Target, an RNA-binding S4 domain-containing protein from a bacterium: MRLDVWLSKVCLVRSRSQAKAGCHSGKILLGDAPVKESHELRPGEELTLIFPQRELRLRVLDIPAGNVARRDAPSYYALLGERTLPREF
Starting binder, a 65-residue minibinder: QSTREQFREVVRIATEIASRLGPAGRREAEDNIFWWKLDFEHDPNEDVVDEMREFAEELQRIANQ

Folding the sequences together gives this model.
């Protein structure tokens, strides 16, 4: 499944356009490496999501076969960690 | 320009509403606002403005209980 599709289905972004923008701006990473929104995502791969004041690390647990109810979305990944980023001065 | 000005206004509105939510709700709202800001910077268009406006209305309903 494309990374942008997966992120949208599991409610980590609200649209594939957001996922594309995140990948192109370096705010969505495969592990610590750049990734395209078209990347074929597999279980066991790790993603890093970078927000202004924090960074999330997660592992892909499963690829949905169809639509995902919002309440079920967290079952598709494991949150490995969160760290606070310093504010830029 | 109307589209960029509309986007800035919707960002301001959504941010204000988000500041009135509980800690978990505020964090989620701020994450979503961040993704829309990235989207608009990458590809400025009216569809992103409209999507964010709908989100701001959703936040307002949540804030109103």
């Amino acid at each position: 499944m494309r990374l942008d599709v997966w992120l949208s289905k599991v409610c980590l972004v609200r649209s594939r356009s957001q996922a594309k923008a995140g990948c192109h701006s370096g705010k969505i990473l495969l592990g610590d490496a750049p990734v395209k929104e078209s990347h074929e995502l597999r279980p066991g791969e790790e993603l890093t999501l970078i927000f202004p004041q924090r960074e999330l690390r997660l592992r892909v647990l499963d690829i949905p076969a169809g639509n995902v109810a919002r309440r079920d979305a967290p079952s598709y990944y494991a949150l490995l960690g969160e760290r606070t980023l310093p504010r830029e001065f | 320009q109307s589209t960029r000005e509309q986007f800035r206004e919707v960002v301001r509105i959504a941010t204000e509403i988000a500041s009135r939510l509980g800690p978990a709700g505020r964090r989620e709202a701020e994450d979503n606002i961040f993704w829309w800001k990235l989207d608009f910077e990458h590809d400025p268009n009216e569809d992103v403005v409209d999507e964010m406006r709908e989100f701001a209305e959703e936040l307002q309903r949540i804030a109103n209980q």

S4 domains are small folds that typically bind RNA, and the site here is suitably basic. The target offers Arg14, Lys20, Lys27, Arg54 and Arg87, interspersed with greasy patches at Leu12, Val13, Ile50 and Phe51 and with polar Ser17 and Gln18. The structures are computed, and so are the outcomes: each gain or loss is a prediction model's judgement of the variant's interface, not a measurement.

The starting binder meets this surface mostly with helix 2. Its Phe34, Trp35 and Leu38 cover Val13, Lys27 and Phe51 of the target. Binder Asp31 forms a salt bridge with Arg54, Asp39 hydrogen-bonds to Ser17, and His42 sits among Lys20, Ala21 and His24. Target Arg14 is surrounded by binder Asn32, Trp36, Phe55 and Glu58, the last two on helix 3.

The first round tries W35L, in the middle of helix 2. The W35L variant is set against the starting design, and its predicted binding is indistinguishable. Trp35 lies on target Val13, Gln18, Lys27, Ile28 and Phe51; Leu35 keeps Val13, Gln18 and Phe51. Leucine is smaller but still greasy, which probably lets it hold the core of this patch. The starting design remains the incumbent.

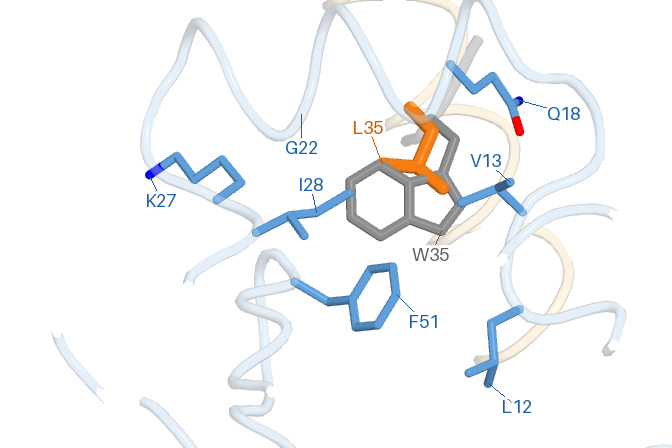
Close-up of W35L, with the old side chain in gray, the new one orange, and target residues including Val13, Gln18, Lys27 and Phe51 in blue. In every panel, a dashed line is a polar contact in that particular model; the description keeps to bonds found in a majority of the models.

Next comes D39Y, further along helix 2. The predicted outcome of D39Y is a large loss of binding to the target. Asp39 hydrogen-bonds to target Ser17 and rests against Ser17 and Gln18. The model can't place Tyr39 with confidence, so its contacts can't be read. A plausible reason is size: tyrosine is much bulkier than aspartate. The swap is dropped.

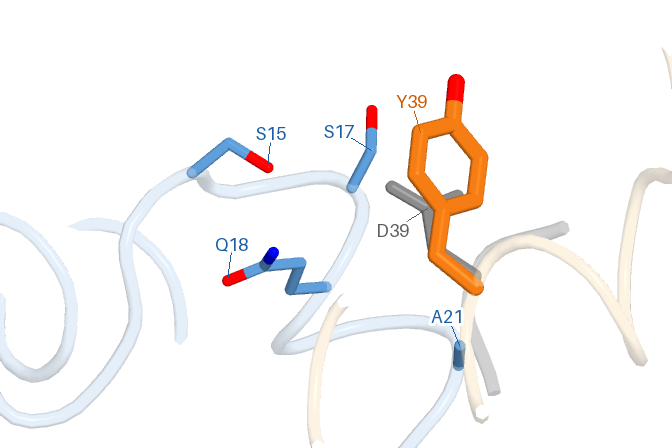
Close-up of D39Y, with target residues Ser15, Ser17, Gln18 and Ala21 drawn.

The third swap is F55Q, on helix 3. The binder bearing F55Q falls far short of the incumbent in the prediction. Phe55 lies against target Arg14, whereas Gln55 has no reliable position in the model. Glutamine lacks the aromatic ring that phenylalanine offers to the arginine, and that is the likely cost. Phe55 stays.

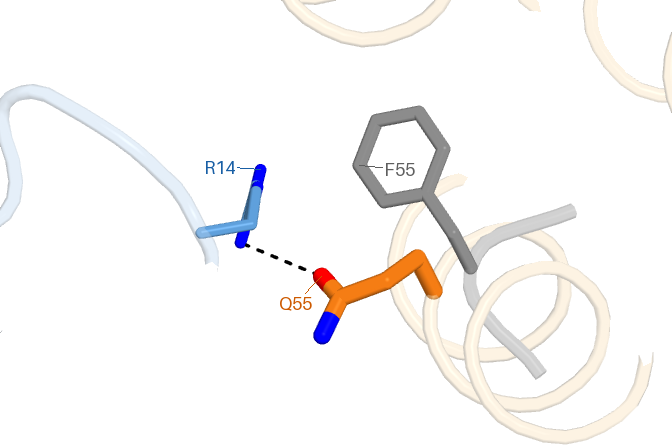
Close-up of F55Q beside target Arg14.

N32Q follows, lengthening a side chain on helix 2 while keeping its amide. Set against the incumbent, the N32Q variant is predicted to be the superior binder. Asn32 both hydrogen-bonds to target Arg14 and packs on it; Gln32 shows only the packing. On paper that is one contact fewer, so the listed contacts don't explain the gain. N32Q is carried forward.

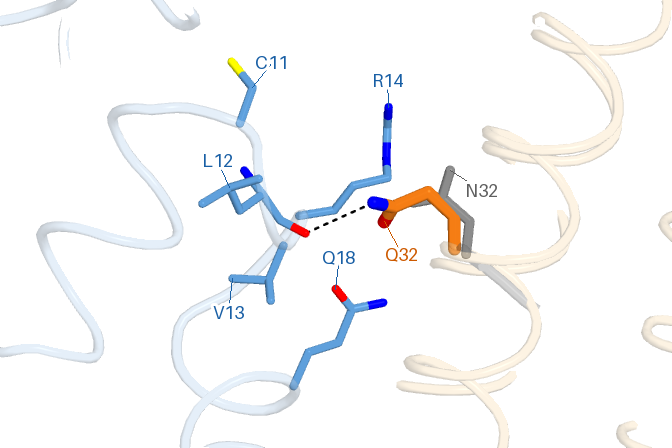
Close-up of N32Q, with target residues Cys11, Leu12, Val13, Arg14 and Gln18 drawn.

With Gln32 in place, W36Y is tried on the same helix. The outcome of W36Y is a predicted gain in binding to the target. Trp36 packs on target Arg14 and Gln18. Tyr36 gives up Gln18 but adds a hydrogen bond to Arg14 while still packing on it. Tyrosine pairs an aromatic ring with a polar hydroxyl, which may suit an arginine better than tryptophan does. W36Y joins the incumbent.

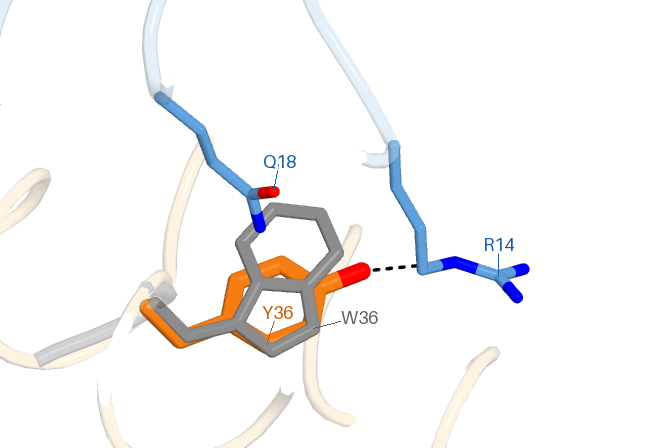
Close-up of W36Y, with target residues Arg14 and Gln18 drawn.

W35L now returns, this time alongside Gln32 and Tyr36. The binder bearing W35L outperforms the incumbent in the prediction. Here Trp35 has a hydrogen bond to the backbone of target Leu12 and touches Val13, Gln18, Ile28 and Phe51. Leu35 loses the hydrogen bond and Ile28 but keeps the other three. The same swap made no real difference in the original design, so its value seems to depend on its neighbors, though the contacts don't show how. Leu35 is kept.

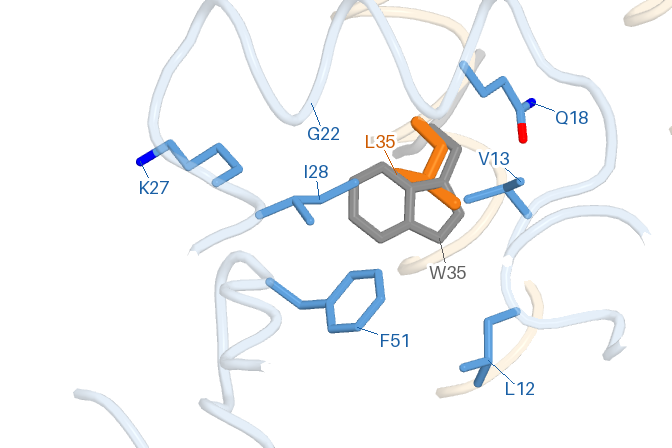
Close-up of W35L in the updated binder, with target residues including Leu12, Val13, Gln18, Ile28 and Phe51 drawn.

The next round replaces an acid on helix 2: D31Y. Measured against the incumbent, the D31Y variant is predicted to bind far worse. Asp31 packs on target Phe51 and forms a salt bridge with Arg54. Tyr31 still packs on Phe51, but the salt bridge is gone. Tyrosine carries no negative charge to answer the arginine, which likely accounts for much of the loss. Asp31 stays.

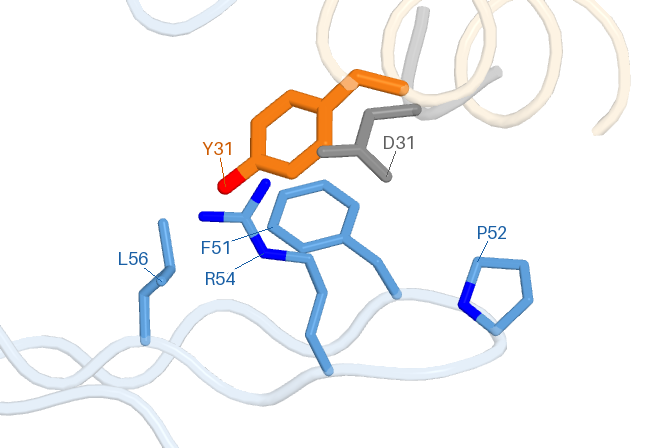
Close-up of D31Y, with target residues Phe51, Pro52, Arg54 and Leu56 drawn.

Position 32 is revisited with Q32Y. The outcome of Q32Y is a predicted loss of binding to the target. In the incumbent, Gln32 packs on target Arg14 and hydrogen-bonds to Gln18. Tyr32 packs on Val13 and Arg14 and hydrogen-bonds to the backbone of Cys11 instead. It touches at least as much of the target, so the contact list alone doesn't account for the drop; the greater bulk of tyrosine may be hard to fit. Gln32 remains.

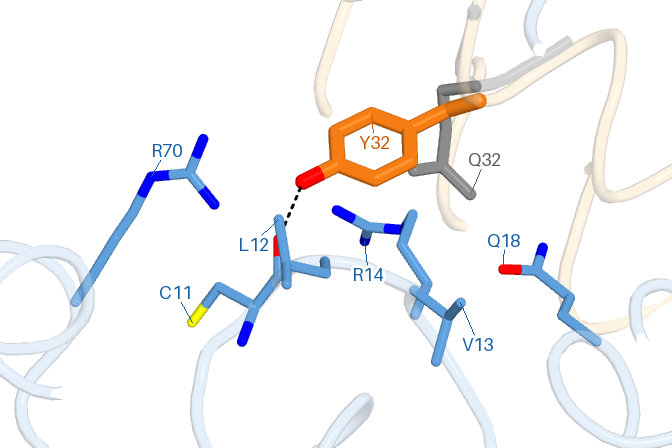
Close-up of Q32Y, with target residues including Cys11, Val13, Arg14 and Gln18 drawn.

F55H then tests a different ring on helix 3. The binder bearing F55H underperforms the incumbent in the prediction. Phe55 packs on target Arg14, and His55 makes only marginal contact with it. Histidine is aromatic too, but its ring is smaller and more polar, and it probably covers the arginine less well. Phe55 is retained.

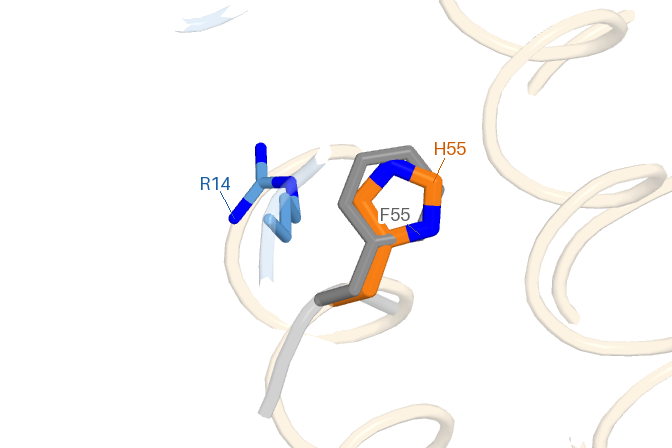
Close-up of F55H beside target Arg14.

L38M is a conservative-looking swap on helix 2, one greasy side chain for another. The L38M variant is compared with the incumbent, and its predicted binding is far inferior. Leu38 packs on target Lys27; Met38 packs on Lys27 plus Ala21 and Gly22. More neighbors come with a much poorer prediction, and the contacts offer no explanation. Leu38 stays.

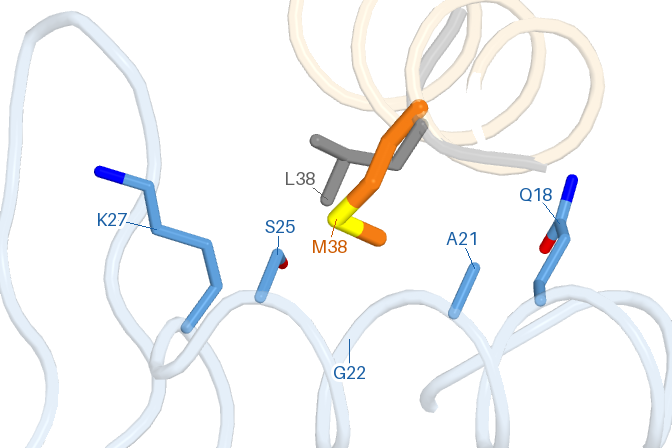
Close-up of L38M, with target residues Gln18, Ala21, Gly22, Ser25 and Lys27 drawn.

E30Y comes next, at the margin of the interface. The outcome of E30Y is no real change in predicted binding to the target. Glu30 only grazes target Gln53, and Tyr30 settles into no lasting contact. With so little at stake on either side, a flat result is unsurprising. The incumbent is unchanged.

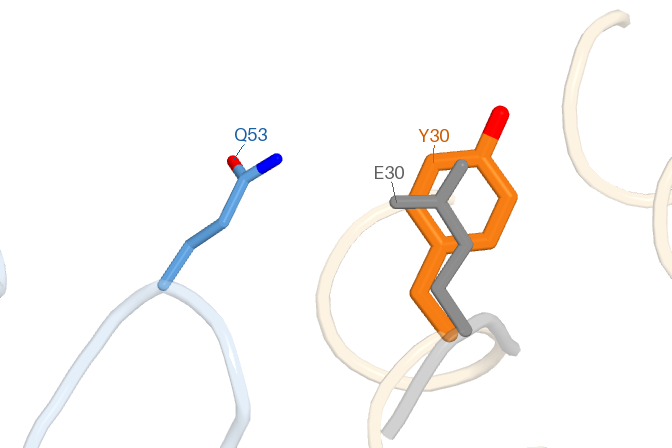
Close-up of E30Y, with target residue Gln53 drawn.

Three swaps now arrive together: D39A, E51Q and F55Y. The binder bearing D39A, E51Q and F55Y performs much like the incumbent in the prediction. Ala39 loses the hydrogen bond to target Ser17 and the contact with Gln18, keeping only packing on Ser17. Gln51 gains a hydrogen bond to Ser15, and Tyr55 packs on Arg14 as Phe55 did. Binder Gln32 also picks up hydrogen bonds to the backbones of Leu12 and Arg14. Gains may be offsetting losses, but the individual effects can't be separated. None of the three is carried forward.

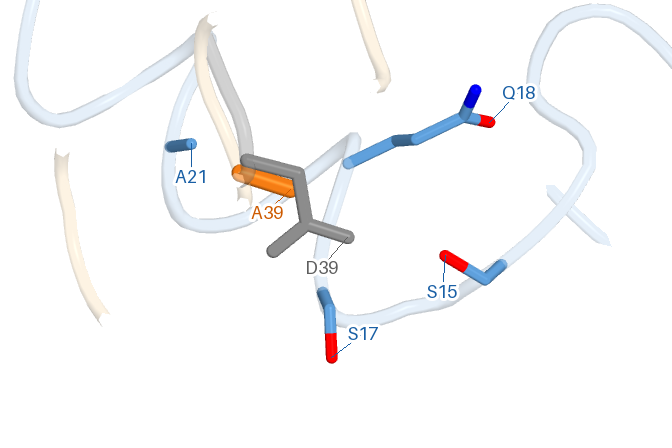
Close-up of D39A from the triple variant, with target residues Ser15, Ser17, Gln18 and Ala21 drawn.

E58M removes an acid from helix 3. Set beside the incumbent, the E58M variant is predicted to be the inferior binder. Glu58 forms a salt bridge with target Arg14, while Met58 hardly meets it. Methionine is uncharged, so losing the charge pairing is the likely reason. Glu58 stays.

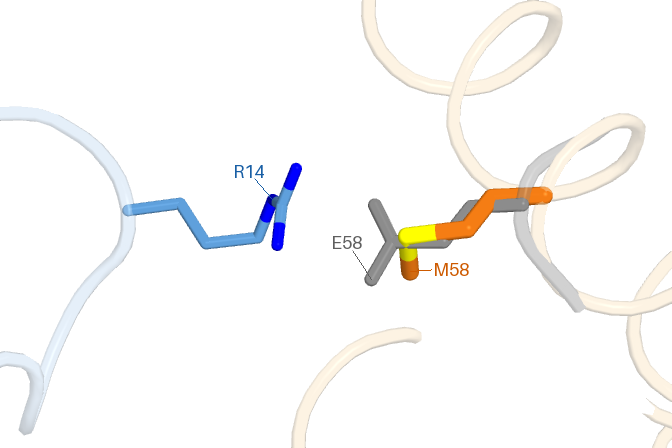
Close-up of E58M beside target Arg14.

Another triple follows, F34L, L35M and F55M, all of them exchanges among nonpolar side chains. The outcome of F34L, L35M and F55M together is a large predicted loss of binding to the target. Phe34 packs on target Lys27, Phe51 and Pro52, Leu35 on Val13, Gln18 and Phe51, and Phe55 on Arg14. None of the replacements is placed confidently. Two aromatic rings disappear at once, which may matter, but the round can't say which swap does the harm. All three are dropped.

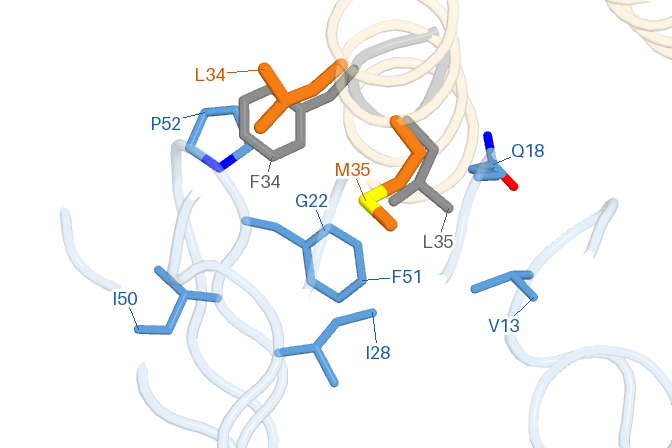
Close-up of F34L and L35M, with target residues including Val13, Gln18, Phe51 and Pro52 drawn.

The next set is R27Q, V48I and F55Y. The binder bearing R27Q, V48I and F55Y outperforms the incumbent in the prediction. Arg27 packs on target Arg54 with like charges close together; Gln27 keeps the packing without the charge. Position 48 has no steady target contact before or after, and Tyr55 still packs on Arg14. Relief of the charge clash is a reasonable guess at the cause, but the swaps came as a set and none can be credited alone. All three are carried forward.

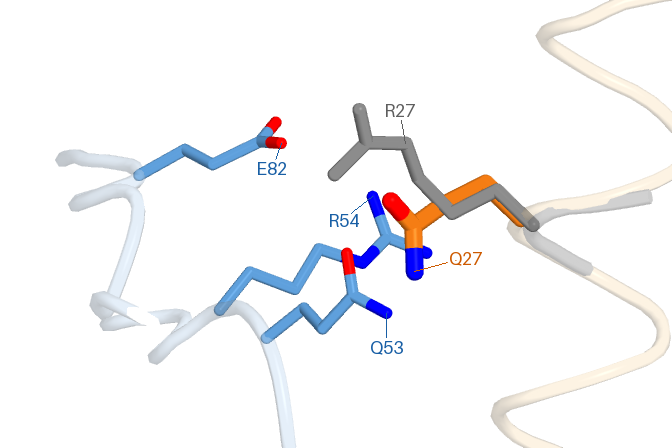
Close-up of R27Q, with target residues Gln53, Arg54 and Glu82 drawn.

Y36L then tests the tyrosine taken up earlier. Judged against the incumbent, the Y36L variant is predicted to bind far worse. Tyr36 hydrogen-bonds to target Arg14 and packs on it; Leu36 does neither and merely brushes Gln18. Binder Gln32 loses its hydrogen bond to Gln18 as well. Leucine has neither ring nor hydroxyl to offer the arginine, which probably explains the fall. Tyr36 stays.

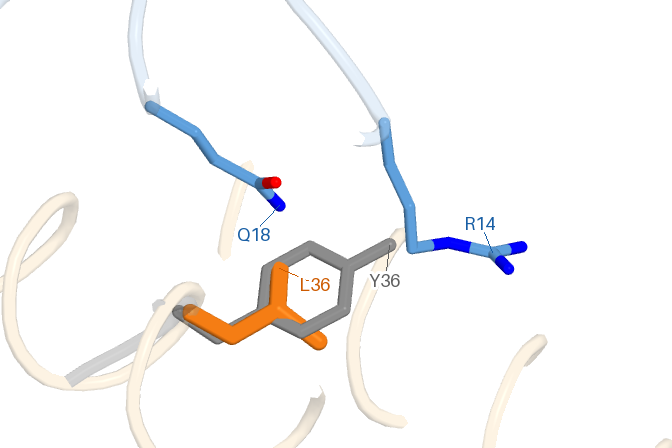
Close-up of Y36L, with target residues Arg14 and Gln18 drawn.

Q32H is a further try at position 32. The outcome of Q32H is a predicted loss of binding to the target. His32 still packs on target Arg14 but lacks the hydrogen bond Gln32 makes to Gln18. Binder Glu28 gains a salt bridge with Arg70, evidently not enough to compensate. The missing hydrogen bond may be part of the cost. Gln32 is kept.

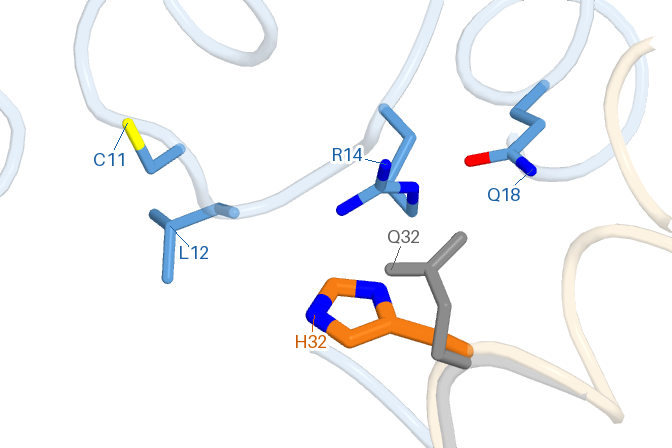
Close-up of Q32H, with target residues Cys11, Leu12, Arg14 and Gln18 drawn.

The last round combines H42R, Y55M and E58T. The binder bearing H42R, Y55M and E58T falls far behind the incumbent in the prediction. His42 hydrogen-bonds to target His24 and packs on Lys20, Ala21 and His24; Arg42 keeps the packing but loses the hydrogen bond and brings its positive charge near Lys20. Met55 still packs on Arg14, while Thr58 leaves Arg14 without its salt bridge. The charge changes at 42 and 58 both look unfavorable, though their shares can't be divided. The set is rejected.

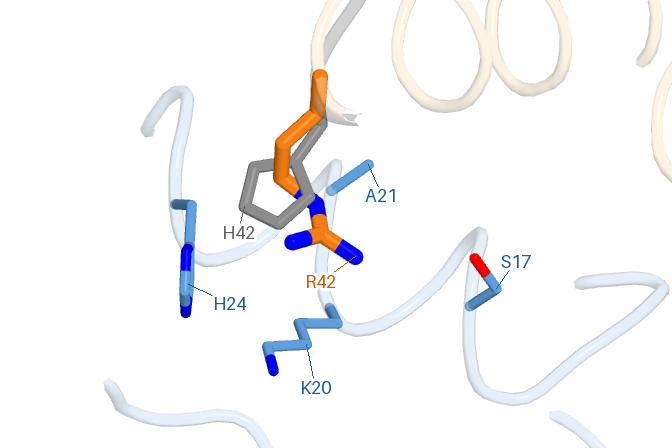
Close-up of H42R, with target residues Ser17, Lys20, Ala21 and His24 drawn.

The overall best is therefore the incumbent from the R27Q, V48I and F55Y round, which also carries N32Q, W36Y and W35L. It is predicted to bind far better than the starting design.

Final binder: QSTREQFREVVRIATEIASRLGPAGRQEAEDQIFLYKLDFEHDPNEDIVDEMREYAEELQRIANQ

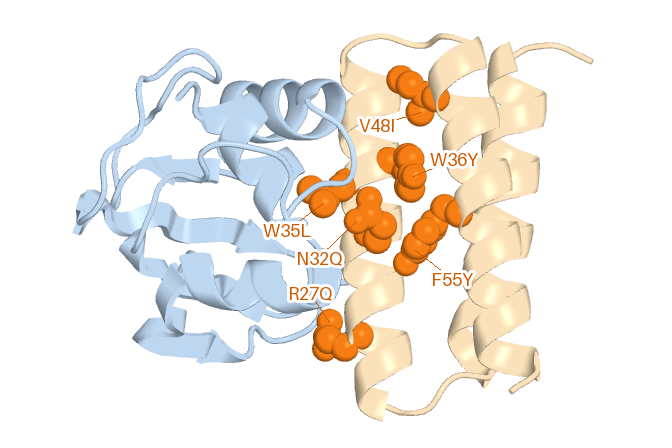
The whole final complex, with the target in pale blue, the binder in pale orange, and the side chains that differ from the start shown as orange spheres.

What the predictions favor for this target is a helix that answers its basic residues with acids and aromatic rings, and its greasy patch with well-fitted nonpolar side chains. Arg14 is the busiest point. It favors tyrosine at binder position 36, an aromatic phenylalanine or tyrosine at 55, and an acid at 58; glutamine or histidine at 55 and methionine at 58 do worse. Position 32, beside it, favors glutamine over asparagine, tyrosine or histidine.

Arg54 calls for the acid at 31, and probably prefers a neutral side chain to an arginine at 27, though that swap was never tested alone. Around Val13, Lys27 and Phe51, leucine suits 35 once Gln32 and Tyr36 are present, and leucine at 38 is strongly preferred to methionine. Phe34 is best kept, although its replacement was tried only in company. Near Ser17, position 39 does poorly with bulky tyrosine; aspartate serves well, and alanine was tolerated in a combination. His42 suits the pocket by Lys20 and His24, where added positive charge looks risky.

The things to avoid, then, are lost acids opposite Arg14 and Arg54, extra positive charge on an already basic surface, and the assumption that more contacts mean a better binder: at positions 32 and 38, the predictions say otherwise.